The target was a bacterial nucleotide-binding protein.

Target sequence: MKDKVEELINEAQEHTLDKNIYLHQKLREHYTKSTPELQGWIAECEDYILKNYGKDSAPWRIFERLDVRKFDGNYPEDFDKQKKKIISALTSCLRIKSTKNTVNHIPTPELDLSKVFIVHGHDELLKNEVARFIEKLKLEAIILHEKASSGKTIIEKIEEYSNVGFGIVLYTGCDIGAKNEENPTLQNRARQNVVFEHGFLISKIGRRNVCALVKGDIEKPNDISGVVYVSTQEEWRLSISKELKNSGYNIDMNLVI

Starting binder sequence: SDEERFNKLLEKYPELNKLFDELISLFLQLMSQRQDKRDRGDDDDEDEEQEKLYRKYKKLLEAFLKVYYEAEKKEEEEEEEEEEQ

The predicted pose of the binder on its target:
Amino acid sequence: MKDKVEELINEAQEHTLDKNIYLHQKLREHYTKSTPELQGWIAECEDYILKNYGKDSAPWRIFERLDVRKFDGNYPEDFDKQKKKIISALTSCLRIKSTKNTVNHIPTPELDLSKVFIVHGHDELLKNEVARFIEKLKLEAIILHEKASSGKTIIEKIEEYSNVGFGIVLYTGCDIGAKNEENPTLQNRARQNVVFEHGFLISKIGRRNVCALVKGDIEKPNDISGVVYVSTQEEWRLSISKELKNSGYNIDMNLVI
Amino acid sequence: SDEERFNKLLEKYPELNKLFDELISLFLQLMSQRQDKRDRGDDDDEDEEQEKLYRKYKKLLEAFLKVYYEAEKKEEEEEEEEEEQ
Repeated sequence: MKDKVEELINEAQEHTLDKNIYLHQKLREHYTKSTPELQGWIAECEDYILKNYGKDSAPWRIFERLDVRKFDGNYPEDFDKQKKKIISALTSCLRIKSTKNTVNHIPTPELDLSKVFIVHGHDELLKNEVARFIEKLKLEAIILHEKASSGKTIIEKIEEYSNVGFGIVLYTGCDIGAKNEENPTLQNRARQNVVFEHGFLISKIGRRNVCALVKGDIEKPNDISGVVYVSTQEEWRLSISKELKNSGYNIDMNLVI
Repeated sequence: SDEERFNKLLEKYPELNKLFDELISLFLQLMSQRQDKRDRGDDDDEDEEQEKLYRKYKKLLEAFLKVYYEAEKKEEEEEEEEEEQ
């Protein structure tokens, strides 16, 4: 319903800085403090976007970058910036089709939450360790480079398993993130292929459903929202299990320990 | 192997290899863009740039896949001609 979106956008005009600001008792400090009315509006916008567009939509990608903490504090310009993000997310709803009227909500009920992709380079030990752990969780590990191929590449194999709900990308010895960003002569094609496969998988199943597991002393990529990087030097089994739960998988955490 | 076949296509088709390199560069840029901006509270501008960059990445990926499938089809035709001789 586009009318609801327009109502929420129009309501934004009533959630002004003046209604959500107070002067600290020392008189020289202005602080913002979100009111229950503002908090309710934010929650309503969030619920509307999730319910009608889902987590894999442009409106949600804009909205999820909201930092609600910036509505409270001593930086009033942050208030307007966060409010503008909400308005931008709602405005994008006017330009795209609601998934509520289409075949599936996001996340879709068609996802197979019993299977996990494993994308790897040439580290057979790490691959086997991760696959064994996934199977310990009573899930099926789909190791894409090991599936029999009649001339198919990883592209065709990923497309055949289009309903798998989560992917783990294994990075080892990658020097691309080690501030050697403009080294096109780097001859490690296998590392480039893993990077390509990572991006392709994200495009197919969504950034929130893909986790990168990194082995070795390499510079981690950024920690932007929607991309999860876990080091093998950490409790990666616990971290991966938490990400699987966040993606809707039913994980018995007793099996992790 | 599927990796060997993929790499062979990149070597044989310069347009495909160029798009591959652009995809790698763009994906790494997409992954790295946000590190220092969070401290300043300029998330709005960075969010718009991130979304624009992601759309550019998806469009580039579509172009790559089109050239990829054309190259695969051409390789199948060449393999069939060699077998018939």

All structures and outcomes here were computed from models of the binding interface, and none was measured.

## Design 1: K52L

K52L was predicted to leave the binder about as potent as the running best, at this point the starting design. In the binder's fourth helix, K52 had no lasting contact, whereas leucine lay against target H24, L27, Y31 and G73. Binder E48 and R55 gained hydrogen bonds, while binder D42 lost its salt bridge to target K81. The new contacts brought no net benefit, and lysine stayed.

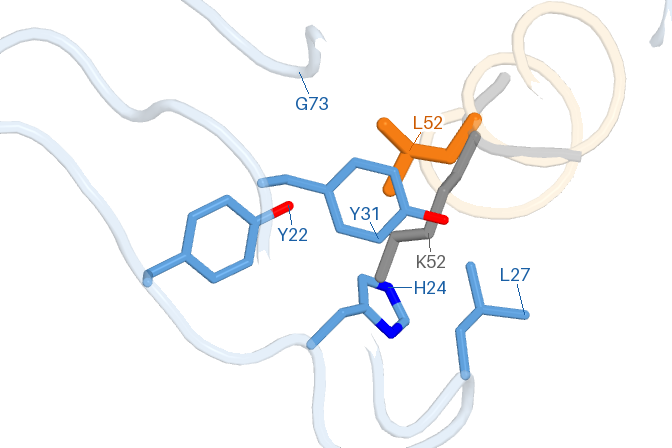
K52L with target Y22, H24, L27, Y31 and G73, showing the old side chain in gray, the new one in orange and target residues in blue. Here and below, any dashes link polar atoms that lie close in one sampled model; the text follows the consensus of the predictions, so the two can differ.

## Design 2: E51R

For E51R, the prediction was essentially no change from the running best. The glutamate, also in the fourth helix, had formed a salt bridge with target R61. Arginine instead hydrogen-bonded to the backbone of target E64 and rested against E64 and R65, close to the latter's positive charge. The new contacts may have offset the repulsion and the lost bridge. The mutation was not kept.

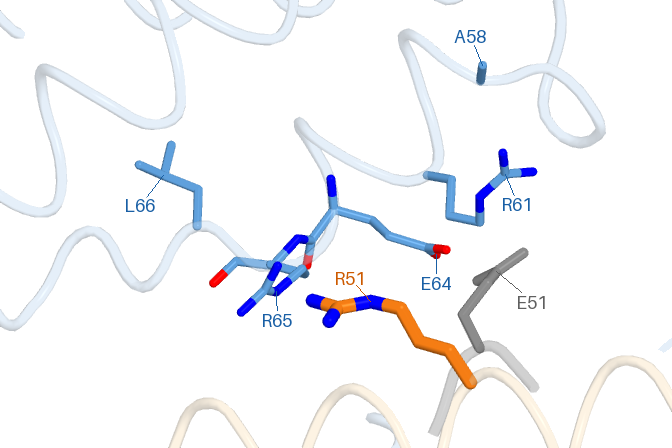
E51R with target R61, E64 and R65.

## Design 3: L61D

In the L61D variant, modelled binding was weaker than in the running best. Binder L61, in the fourth helix, had nestled against target F196 and F200, but aspartate reached only F200. A short, charged side chain is costly to strip of water and was probably a poor substitute for leucine beside two aromatic rings. Leucine was retained.

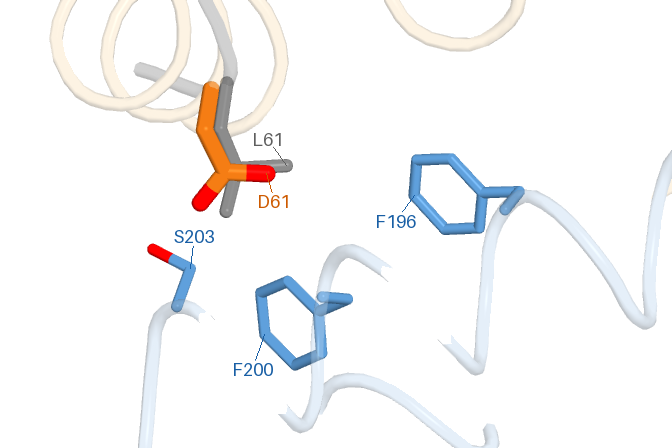
L61D with target F196, F200 and S203.

## Design 4: F64Y

Following F64Y, the binder was expected to bind more weakly. Both rings met target F196 from the fourth helix, but with tyrosine, binder F6 lost touch with F196 and binder Y68 lost its hydrogen bond to target E156. The added hydroxyl may have fitted poorly in this nonpolar patch and disturbed its neighbours. The mutation was dropped.

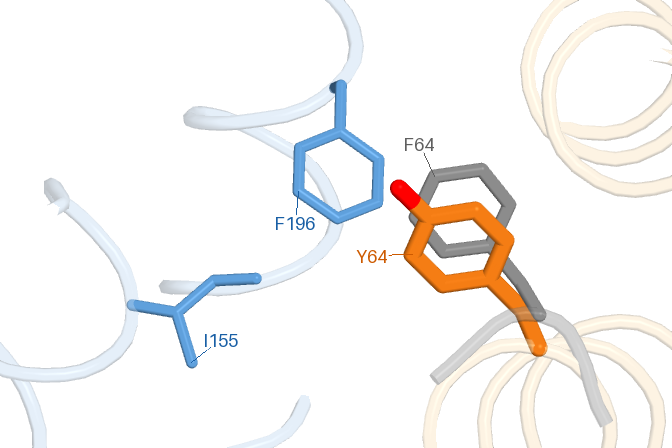
F64Y with target I155 and F196.

## Design 5: D44E

The D44E variant showed about the same predicted binding. At the start of the fourth helix, D44 had touched target K81 and formed a salt bridge with K85. The binder settled differently, and the longer glutamate found no stable partner. That the loss cost so little suggested these ion pairs at the edge contributed little. Aspartate stayed.

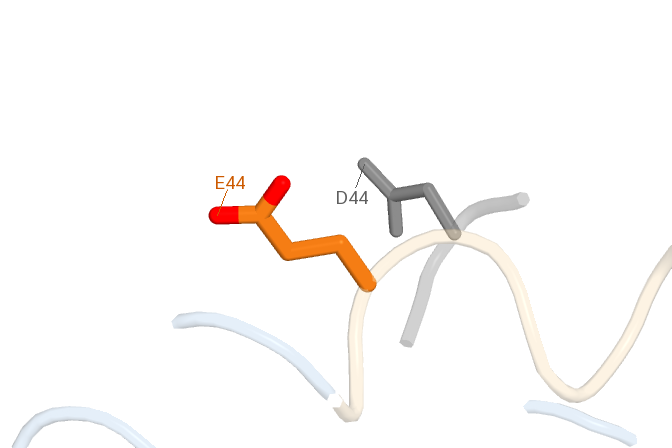
D44E, with no target residue near enough to be drawn.

## Design 6: Q35I

With Q35I, the modelled complex seemed about as tightly bound. In the binder's third helix, glutamine had only grazed target N222, and isoleucine only grazed target I224 and S225. A hydrophobic side chain helps mainly when it becomes buried, and this one was probably too far out. It was not adopted.

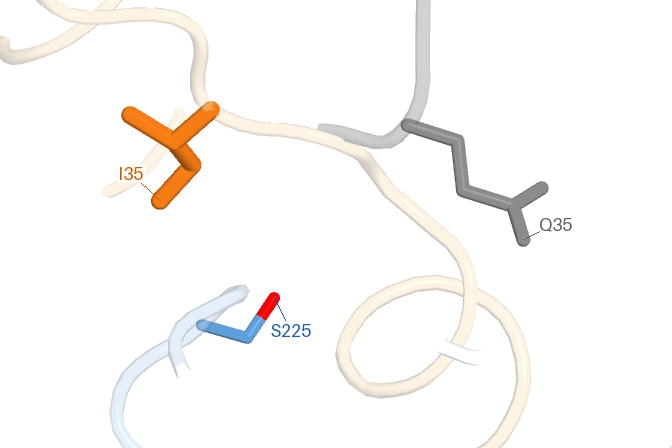
Q35I with target S225.

## Design 7: E3S

E3S left the binder's predicted potency about level with the running best. In the first helix, E3 had brushed target A190 and N193, while serine made a hydrogen bond to target H145. Elsewhere, the links from binder D42 to target K81 and from binder Y68 to target E156 disappeared. Gains and losses may have cancelled, and serine was not kept.

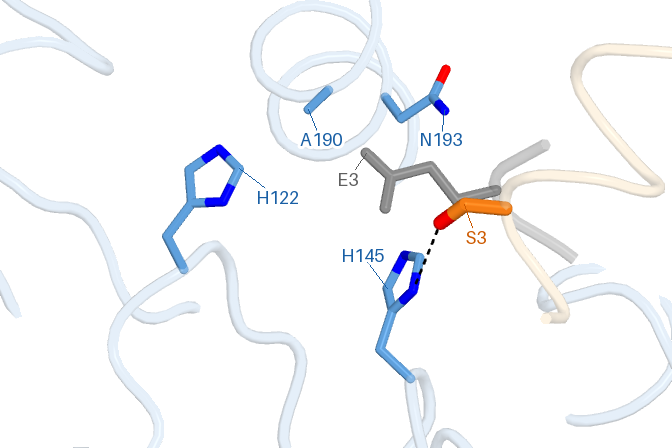
E3S with target H122, H145, A190 and N193.

## Design 8: L61F

L61F was a predicted regression from the running best. Phenylalanine kept leucine's contacts with target F196 and F200 and added G199, while binder Y68 lost its hold on target E156. That loss had been tolerated with E3S, so the contacts did not fully explain the result. With aspartate also faring worse, the site seemed to need leucine's size and shape as well as its hydrophobicity. Leucine stayed.

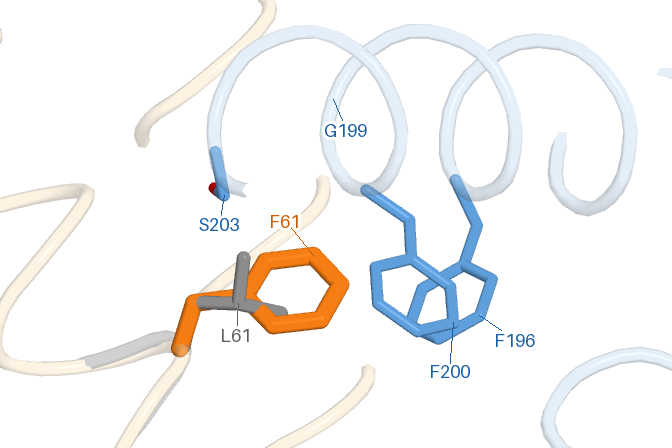
L61F with target F196, G199, F200 and S203.

## Design 9: E51W

In the E51W variant, computed binding was about as strong as in the running best. Tryptophan gave up the salt bridge to target R61 and lay against target E64, R65 and R207, while binder E48 picked up a bridge to R65. Acidic, basic and aromatic residues had now performed alike at binder position 51, suggesting a permissive site. Glutamate was retained.

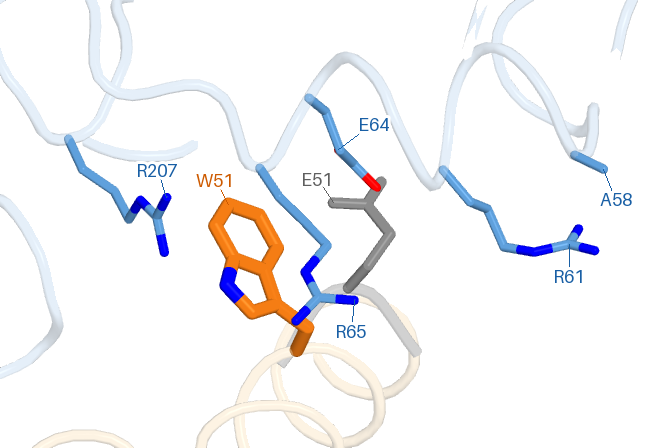
E51W with target R61, E64, R65 and R207.

## Design 10: L65R

Following L65R, the binder was predicted to hold the target more weakly. In the fourth helix, L65 had covered target I155 and F200. Arginine kept F200 and formed a salt bridge with target E159, but left I155, and binder Y68 again parted from target E156. The ion pair probably could not repay the cost of placing a charge at this hydrophobic patch. The mutation was discarded.

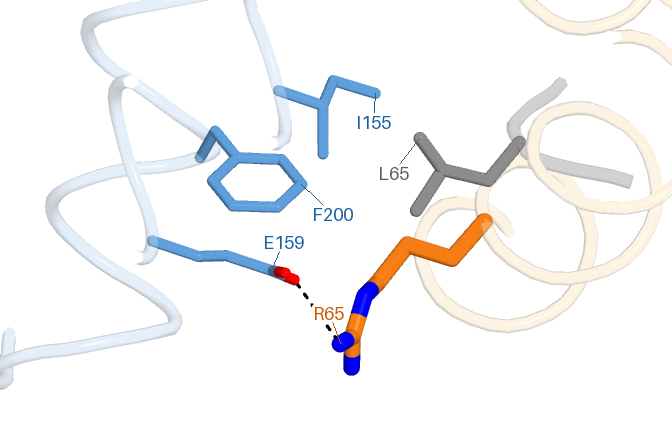
L65R with target I155, E159 and F200.

## Design 11: E72K

The E72K variant showed improved predicted binding. Farther along the fourth helix, E72 had made only glancing contact with target T153. Lysine hydrogen-bonded to the backbone of target G151 and formed a salt bridge with E156. Binder D2 also gained a hydrogen bond to target H145, and binder M31 reached target I224. A positive amine likely suited the nearby carbonyl and carboxylate better than another acid had. This design became the running best, and K72 was carried forward.

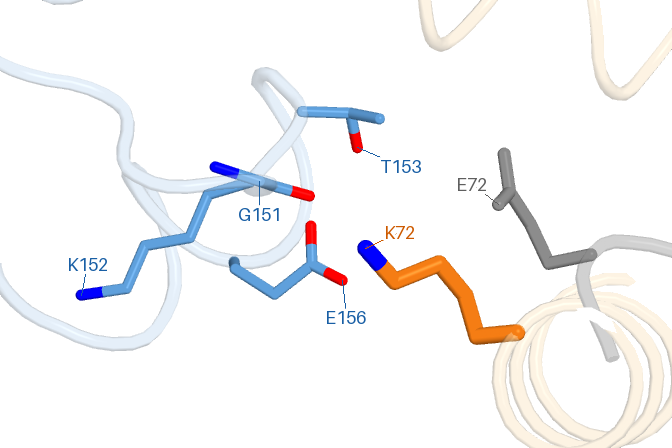
E72K with target G151, K152, T153 and E156.

## Design 12: L30Q

With L30Q, the predicted complex seemed about as tight as the running best. In the binder's second helix, L30 had no persistent target contact, and glutamine merely skimmed target R207 and S225. Binder F64 and L65 lost contact with target I155, at no evident cost. Position 30 appeared peripheral, and leucine stayed.

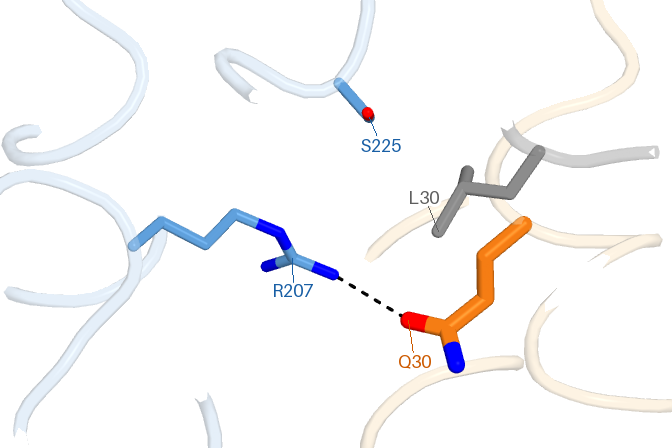
L30Q with target R207 and S225.

## Design 13: D39R

D39R was expected to leave the binder about equally potent. Neither aspartate nor arginine engaged the target consistently from this spot in the third helix. Binder Q33 gained contact with target N222, and binder M31 lost target I224. The reversed charge apparently had no partner to act on, and it was not kept.

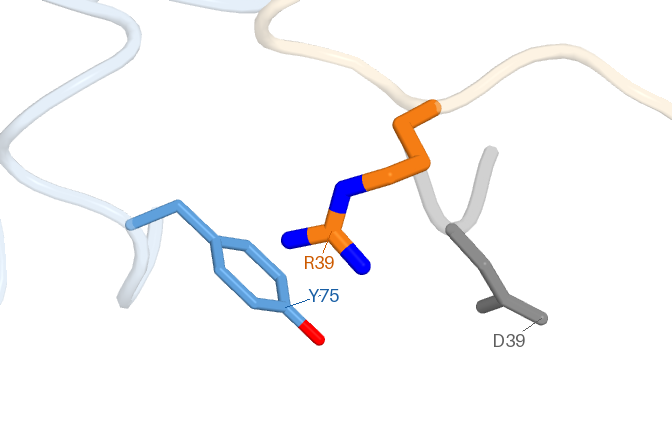
D39R with target Y75.

## Design 14: E3R

E3R was a computed improvement on the running best, in which binder E3 had simply rested against target H145. Arginine formed a salt bridge with target E197, hydrogen-bonded to H145 and the H120 backbone, and lay along N193. The binder repositioned, bringing its Y54 onto target I202 and giving up some contacts with target R189 and N193.

Serine had also bonded to H145, without an overall gain. The benefit therefore probably came from arginine's reach and positive charge, which let it engage several polar groups at once. This design, carrying E3R and E72K, became the running best.

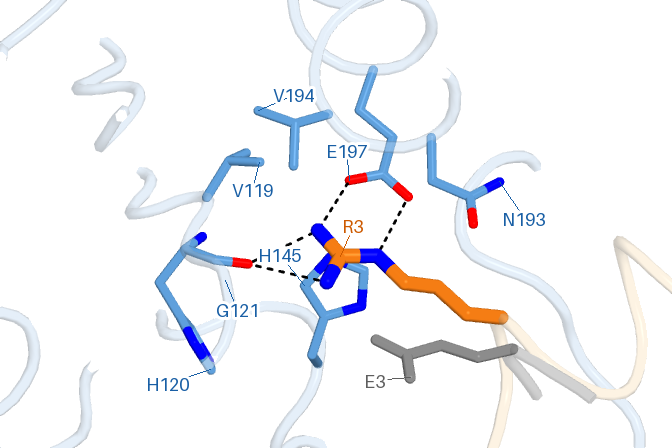
E3R with target H120, H145, N193 and E197.

## Design 15: D21Q

In the D21Q variant, the modelled interaction was about as strong as in the running best. In the second helix, D21 had lightly touched target R189 and Q192, and the longer glutamine formed a hydrogen bond with Q192. Such a bond may gain little over those both groups can make with water. Aspartate was retained.

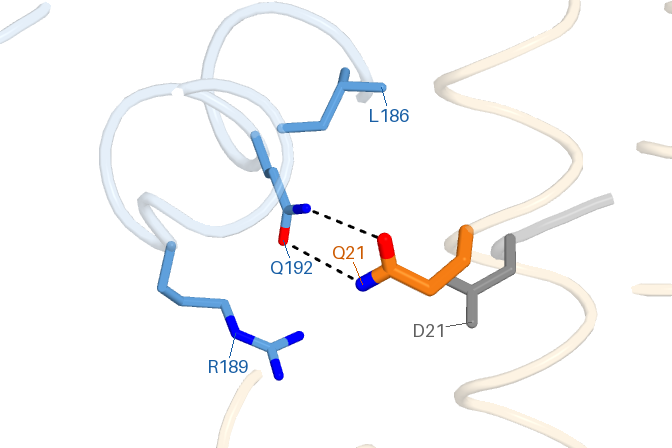
D21Q with target L186, R189 and Q192.

## Design 16: E49T

Following E49T, the binder was predicted to bind about as strongly as before. Neither side chain made a sustained target contact from this position in the fourth helix. Binder E46 came to touch target I224, with no apparent benefit, and the mutation was not adopted.

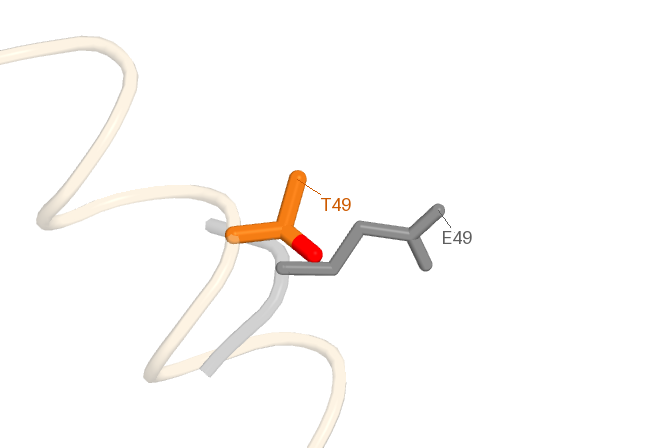
E49T, with no target residue near enough to be drawn.

## Design 17: K52L

The K52L variant, now made alongside R3 and K72, showed essentially unchanged predicted binding. The binder's placement moved, and neither lysine nor leucine held a target contact. The hydrophobic contacts seen in design 1 did not recur, suggesting that they were not a dependable part of the interface. Lysine stayed.

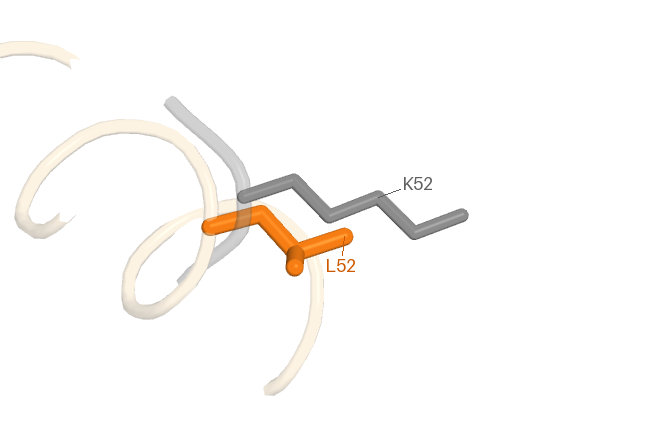
K52L, with no target residue near enough to be drawn.

## The overall best design

The best was design 14, combining E3R and E72K. It was predicted to bind far better than the starting design, and its interface was modelled with confidence.

Final binder sequence: SDRERFNKLLEKYPELNKLFDELISLFLQLMSQRQDKRDRGDDDDEDEEQEKLYRKYKKLLEAFLKVYYEAKKKEEEEEEEEEEQ

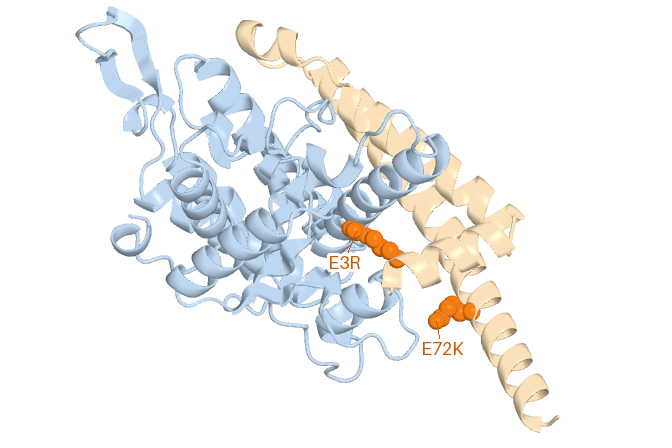
The whole final complex, with the target in pale blue, the binder in pale orange and the side chains that differ from the start as orange spheres.

## What the predictions favored

The predictions favored a closely fitted hydrophobic core over target I155, V195, F196, G199, F200 and I202. Binder F6, F20, L23, I24, F27, L28, Y54, Y57, L61, F64 and L65 covered this surface, though only the last three were varied. Leucine was preferred at 61 and 65, and phenylalanine at 64.

Around the core, they favored long, positive side chains at binder positions 3 and 72. R3 engaged target H120, H145 and E197. K72 bonded to the target G151 backbone, although its bridge to E156 was absent from the final model. Untested polar contacts completed the rim, including binder N7 to target N193, N17 to R189, Y68 to T153 and E156, and Y69 to E159.

The changes to avoid, by these predictions, were a charge at binder 61 or 65, a bulky ring at 61 and a hydroxyl on the ring at 64. The substitutions tried at binder 21, 30, 35, 39, 44, 49, 51 and 52 made little predicted difference, even when they added contacts.